Nanobody substitutions against a TfoX/Sxy family protein, worked step by step

The target is a TfoX/Sxy family protein from Xanthomonadales, and the sequence shown may be one domain of it: MTQGRASKTNLASEYVAYIADQLSAHREVQVKRFFGGVALLANNIQFAIIMKDTLYFCVHPDNRQHYLDRGMGPFTYQTAKGTVSVQRYYEVPADILEDSEILASWMDIAMVDARQ
The binder is a nanobody, and each chain is numbered sequentially from its first residue; the starting design is: QVQLVESGGGSVQAGGSLRLSCAASGQISDDYARGWFRQAPGKEREGVAALIPGLGRTYYADSVKGRFTVSLDNAKNTVYLQMNSLKPEDTALYYCAAFRFDVETGIPTLSDAYWGQGTQVTVSA

Structure prediction before any mutation:
Amino acid sequence: MTQGRASKTNLASEYVAYIADQLSAHREVQVKRFFGGVALLANNIQFAIIMKDTLYFCVHPDNRQHYLDRGMGPFTYQTAKGTVSVQRYYEVPADILEDSEILASWMDIAMVDARQ
Amino acid sequence: QVQLVESGGGSVQAGGSLRLSCAASGQISDDYARGWFRQAPGKEREGVAALIPGLGRTYYADSVKGRFTVSLDNAKNTVYLQMNSLKPEDTALYYCAAFRFDVETGIPTLSDAYWGQGTQVTVSA
């Protein structure tokens, strides 16, 4: 048990709380942990995931260019058969979290994209 | 349409065992994951165990790995959670869930998941 020591697990919990607080300034956010990460929902729509302390928004192909223009890519992970690229979820640039108007706009787009 | 009904909760001393059952009252596609979440007071609901029937994959939270086993009886449309070597930390309201997953990526989607009402598990020292 590593409770009570500073660790990546403790920092990960703080990251999730920070992200949920930032997004909750715009819409109420529900946090549900699943096995390899965290799902974020608003109005029962899963618009985001957090994997390894990185926030990803749900992205429809029509909107991928907004992320690509800022140098962001999809969530990826390794399997025995190679790298899997999750095109449904793109990394949110950290500077977006510091601009509440832009963050709100990106979150609303992600919620729309998640329904498509 | 689909209703999930948990049973098998109760009180047990540390080191004991319980088996939770979750019967579904409607058809659930084979590409839905079936699993269990739990929520202790003041904490986020967390995934405990899940089974993805179409992939033959099971997932467990690190805190329960080796102690809990999830299984599915297709004939009864019932998912089980066998909980062995129970600890006081396992005390929580346990929810059965059925949720979509992207078979290509393995990423679950919890939007519009089916949830049961929960069954209480209390583990005393």
Both the structures and the binding effects described here are computed predictions, and none of them has been measured.

Step 1. The starting design is the first parent. In its CDR3, D112 lies close to the target's N44 but makes little contact with it. What does the substitution D112S do?
Prediction: D112S is predicted to weaken binding, so the parent stays as it is. D112 has only a marginal contact with N44 to lose, and S112 is not placed reliably against the target. Serine lacks aspartate's negative charge, which may matter, but the contacts do not show how.

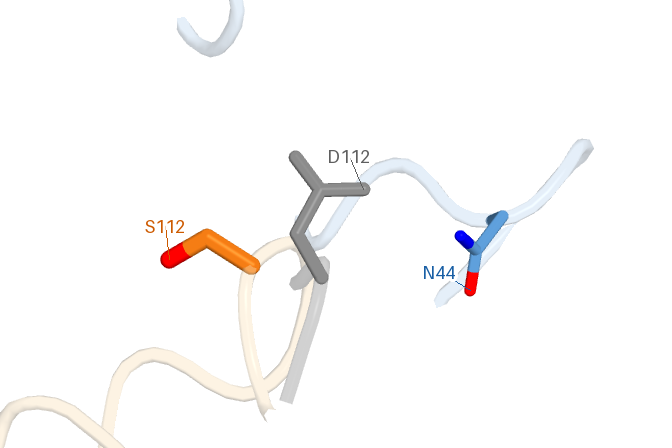
Close-up of D112S, with the old side chain in gray, the new one in orange and the target's N44 in blue. Dashes in these pictures mark polar contacts in a single prediction; the text goes by what most predictions agree on, which may be fewer bonds.

Step 2. Two CDR3 positions change together. G106 sits near the target's Y77 with little contact, while L110 packs on K32 and its backbone hydrogen-bonds to Q46. What does G106N/L110F do?
Prediction: The pair is predicted to be highly advantageous, and it becomes the new parent. N106 now hydrogen-bonds to the target's Y77. F110 keeps L110's contacts and also packs on F34 and A39, while the unchanged T105 gains packing on V84. A plausible reason is that asparagine brings a polar side chain that glycine lacks, and phenylalanine a larger nonpolar surface than leucine. The two substitutions came together, so neither can be credited alone.

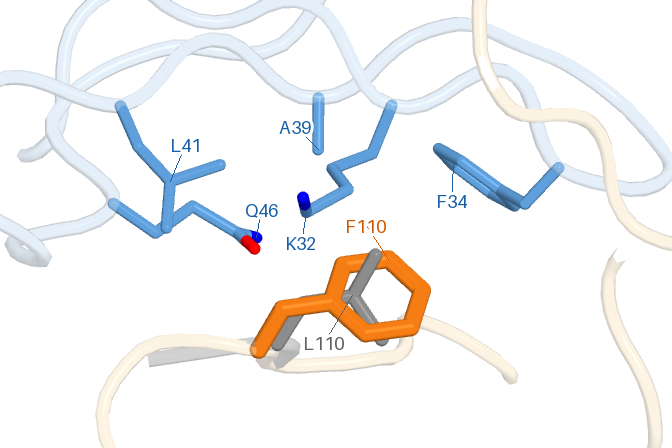
Close-up of L110F with the target's K32, F34, A39, L41 and Q46.

Step 3. In the parent's CDR3, the side chain of S111 hydrogen-bonds to the backbone of the target's Q46. What happens with S111L?
Prediction: S111L is strongly disfavored by the calculation, and the parent is kept. The model gives L111 no dependable position at the interface. Leucine is larger than serine and its side chain cannot hydrogen-bond, so it probably cannot take over serine's role beside Q46.

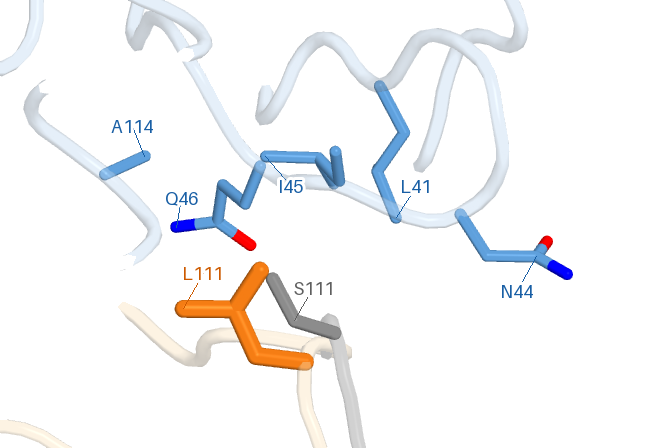
Close-up of S111L, laid onto the earlier design's pose, with the target's L41, N44, I45, Q46 and A114.

Step 4. S29 is in CDR1 and has no lasting contact with the target. What does S29F do?
Prediction: S29F is expected to be a stronger binder, and it is carried forward into the parent. F29 has no lasting target contact either, so the contacts do not explain the gain. Because this substitution was made alone, the predicted benefit does belong to it.

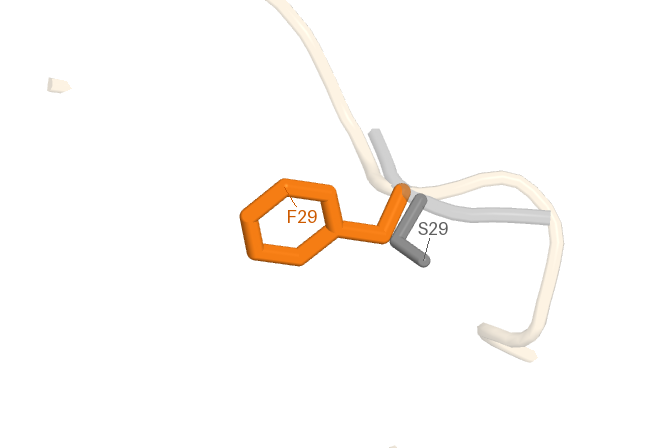
Close-up of S29F, where no target residue is close enough to be drawn.

Step 5. The parent now carries F29, and S111 still hydrogen-bonds to the backbone of the target's Q46. What does S111L do in this new setting?
Prediction: S111L is predicted to be severely damaging here too, and the parent does not change. L111 once more lacks a trustworthy placement. The larger, nonpolar side chain seems no better suited to this spot with F29 present than without it.

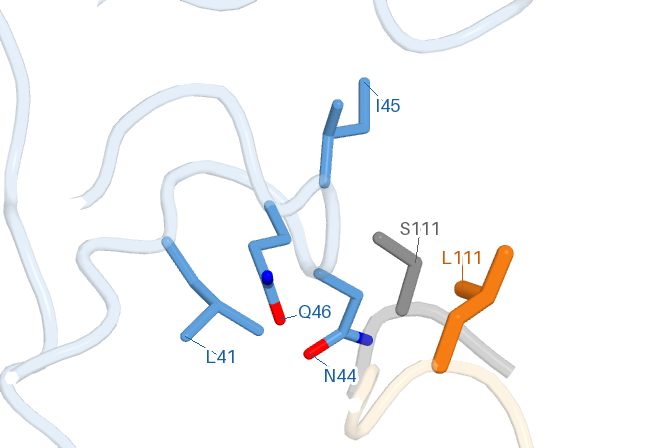
Close-up of S111L with the target's L41, N44, I45 and Q46.

Step 6. In CDR3, N106 hydrogen-bonds to the target's Y77. P108 packs on F34, and its backbone hydrogen-bonds to Q46. What does N106I/P108V do?
Prediction: Binding is predicted to weaken greatly, so the parent remains. Neither new residue is modelled with confidence. Isoleucine's side chain cannot hydrogen-bond, which may be part of the cost, but the shared result does not show which substitution does the harm.

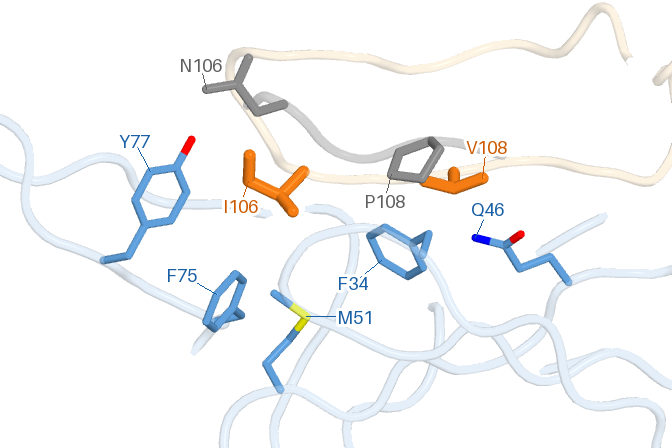
Close-up of N106I/P108V, laid onto the earlier design's pose, with the target's F34, Q46, M51, F75 and Y77.

Step 7. Y59 in CDR2 packs on the target's F35, and T109 in CDR3 just grazes Q46. What does Y59W/T109Q do?
Prediction: The pair is disfavored by the calculation, and the parent is retained. Yet the contacts grow: W59 packs on both F34 and F35, Q109 packs on Q46, and the binder's own I52 and F101 also reach F35. The contacts therefore do not explain the loss, and they serve as a reminder that more contact need not mean stronger predicted binding.

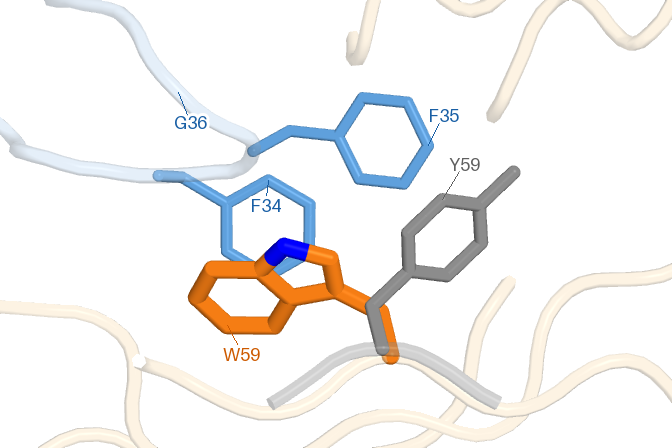
Close-up of Y59W with the target's F34, F35 and G36.

Step 8. T109 still just grazes the target's Q46. Its neighbor F110 packs on K32, F34 and A39, with a backbone hydrogen bond to Q46. What does T109D/F110L do?
Prediction: The pair is predicted to be advantageous, and it becomes the parent. L110 gives up F34 and A39 but keeps K32 and the backbone hydrogen bond. D109 touches Q46 as lightly as T109 did. Elsewhere, S111 gains packing on I45, D112 gains a backbone-to-backbone hydrogen bond with N44, the binder's R45 is no longer listed as a like charge close to K32, and N106 loses its hydrogen bond to Y77. Aspartate's negative charge may suit a target surface that includes K32 and R33, but no direct contact shows this, and the two substitutions cannot be separated.

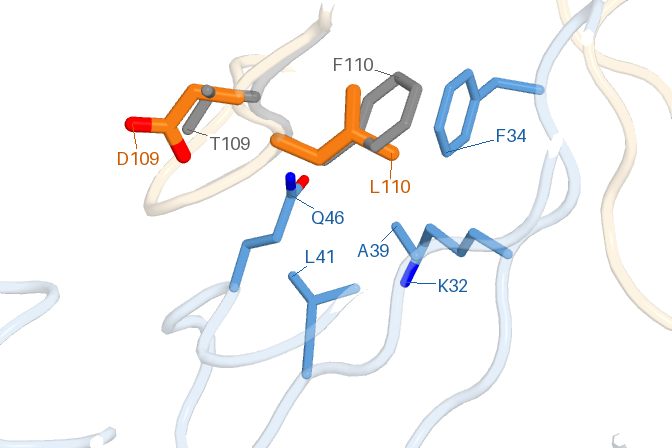
Close-up of T109D/F110L with the target's K32, F34, A39, L41 and Q46.

Step 9. Y59 packs on the target's F35. S111 now packs on I45 as well as hydrogen-bonding to the backbone of Q46. What does Y59R/S111L do?
Prediction: This variant is expected to be a much weaker binder, and the parent stands. Both new side chains are left without a reliable position. S111L was already strongly disfavored alone in two earlier parents, so it may account for much of the loss. Arginine is charged and not aromatic, which makes it a doubtful stand-in for tyrosine against F35, but its own effect is not isolated.

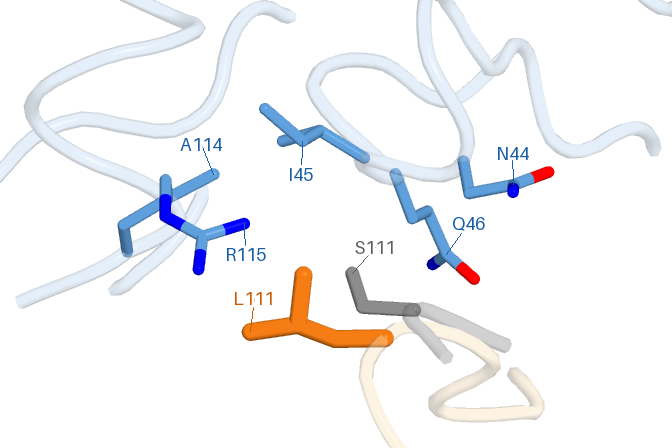
Close-up of S111L with the target's N44, I45, Q46, A114 and R115.

Step 10. What if S111 is replaced by another polar residue, through S111N?
Prediction: S111N is predicted to be severely damaging, so the parent is unchanged. N111 is not positioned with confidence. Asparagine can hydrogen-bond, so polarity alone does not seem to be enough. It is also larger than serine, which suggests that small size matters here.

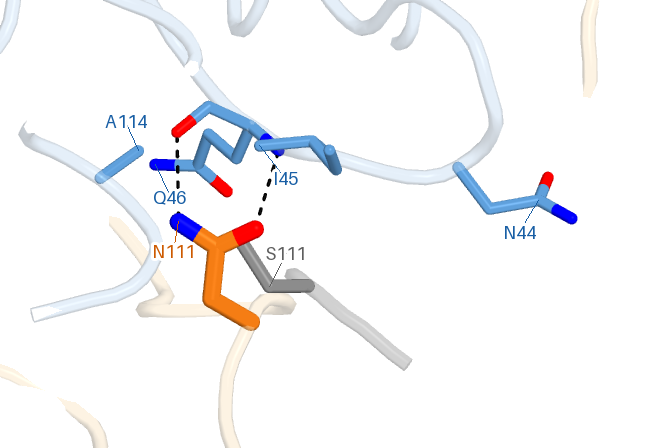
Close-up of S111N with the target's N44, I45, Q46 and A114.

Step 11. D109 brushes the target's Q46, and S111 contacts I45 and Q46. What does D109H/S111Y do?
Prediction: The calculation strongly disfavors the pair, and the parent is kept. Neither H109 nor Y111 settles into a dependable pose. Tyrosine is far bulkier than serine, in keeping with a need for a small residue at 111, though the change at 109 may contribute.

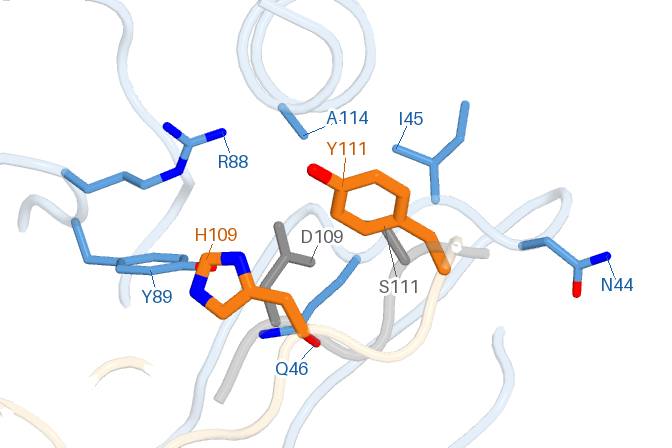
Close-up of D109H/S111Y with the target's N44, I45, Q46, R88, Y89 and A114.

Step 12. T105 in CDR3 packs on the target's V84 and V86, and its backbone hydrogen-bonds to Y77. D109 still brushes Q46. What does T105V/D109N do?
Prediction: Binding is predicted to weaken greatly, and the parent holds. V105 keeps V86 but loses V84 and the backbone hydrogen bond to Y77. N109 touches Q46 as slightly as D109 did, but without the negative charge. The lost contacts at 105 are a likely cause, though the pairing leaves some doubt.

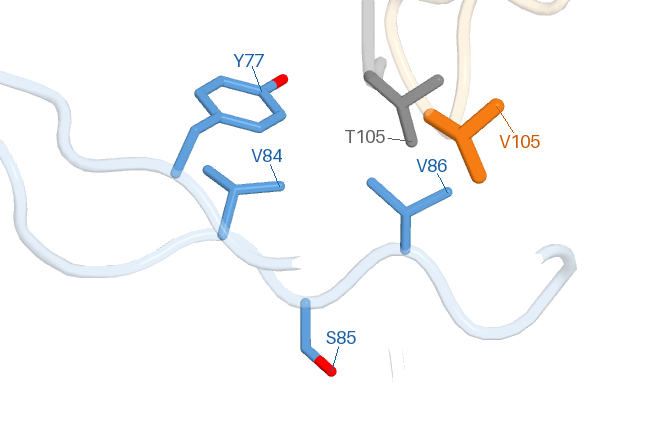
Close-up of T105V with the target's Y77, V84, S85 and V86.

Step 13. I107 packs on the target's F75, V86 and Y89. P108 packs on F34, with a backbone hydrogen bond to Q46. What does I107V/P108G do?
Prediction: The pair is predicted to be damaging, so the parent stays. V107 keeps only V86. G108 keeps the backbone hydrogen bond but not the packing on F34, although L110 now reaches F34. Both new residues are smaller, and the lost nonpolar contact probably costs more than L110 recovers.

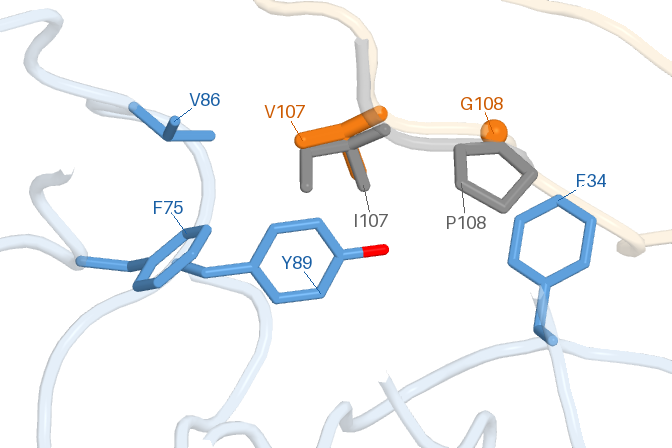
Close-up of I107V/P108G with the target's F34, F75, V86 and Y89.

Step 14. What does T105L, made alone, do at the position that contacts Y77, V84 and V86?
Prediction: T105L is expected to be a much weaker binder, and the parent is retained. L105 keeps V86 and the backbone hydrogen bond to Y77 but loses V84, while S111 loses its packing on I45. Leucine is larger and less polar than threonine, so it may fit this place poorly.

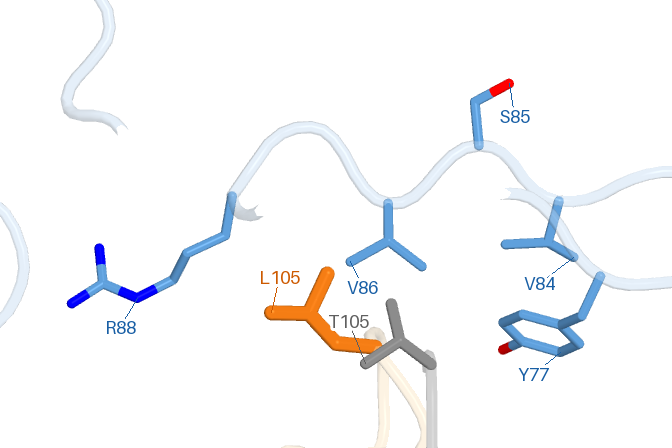
Close-up of T105L with the target's Y77, V84, S85, V86 and R88.

Step 15. I107 and P108 still pack on the target's F75, V86 and Y89, and on F34. What does I107L/P108R do?
Prediction: The pair is predicted to be severely damaging, and the parent is not replaced. Neither residue keeps a reliable position. Arginine is long and charged, so it is probably a poor substitute for the nonpolar proline beside F34, but the effect of I107L cannot be told apart.

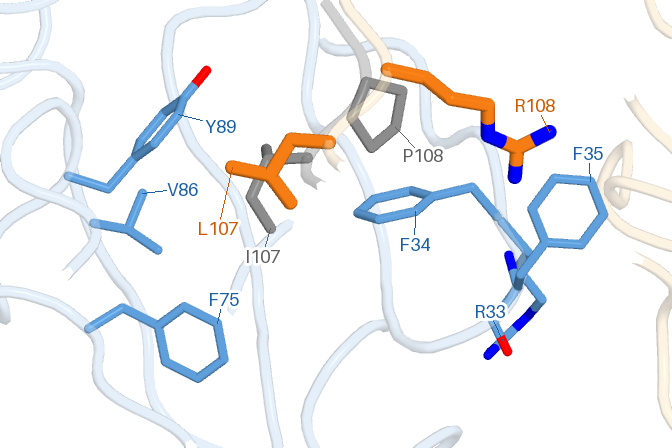
Close-up of I107L/P108R, laid onto the earlier design's pose, with the target's R33, F34, F35, F75, V86 and Y89.

The best design is therefore the parent set at step 8. It differs from the start by S29F/G106N/T109D, with L110 back to its original identity, and it is predicted to bind far more strongly than the start. Its sequence is: QVQLVESGGGSVQAGGSLRLSCAASGQIFDDYARGWFRQAPGKEREGVAALIPGLGRTYYADSVKGRFTVSLDNAKNTVYLQMNSLKPEDTALYYCAAFRFDVETNIPDLSDAYWGQGTQVTVSA

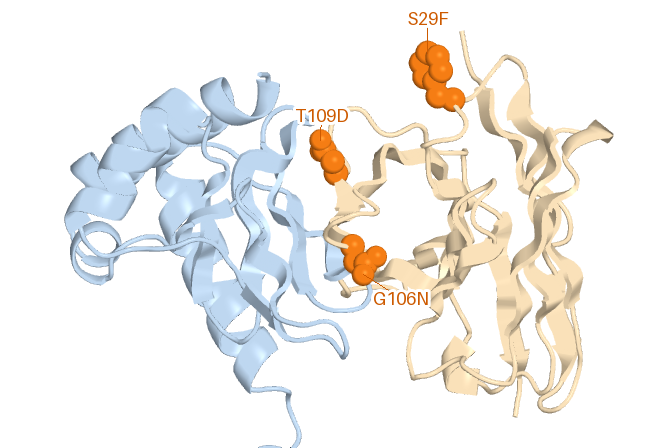
The whole final complex, with the target in pale blue, the binder in pale orange and the side chains that differ from the start as orange spheres.

What does this target want from a binder? The predictions favor a CDR3 that lies along K32, F34, Q46, Y77 and V84 to V86. Position 111 gives the clearest lesson: keep a small serine that can hydrogen-bond to the backbone of Q46, since leucine, asparagine and tyrosine all fare far worse. At 105, threonine is favored over leucine and, less certainly, valine; both lose V84. At 107 and 108, isoleucine and proline supply nonpolar packing on F75, V86, Y89 and F34, and every replacement tried fares worse, though always as part of a pair. Leucine at 110 is enough to pack on K32, while phenylalanine also appears in a favorable pair.

Other lessons are looser. Aspartate at 109 belongs to the best design, and the variants that remove it do worse, but never with that substitution alone. Aspartate at 112 is favored over serine in the starting design. Asparagine at 106 arrives in a favorable pair, yet its hydrogen bond to Y77 can disappear without spoiling the prediction. Tyrosine at 59 offers an aromatic surface to F35, and neither pair that replaces it helps. Phenylalanine at 29 is favored for reasons the contacts do not reveal. The framework residues E44, R45, G47 and W115 also meet the strand around V31 to R33, but no substitution tests them. Above all, the predictions advise against bulk at 111 and against trading well-packed CDR3 residues for extra contacts elsewhere.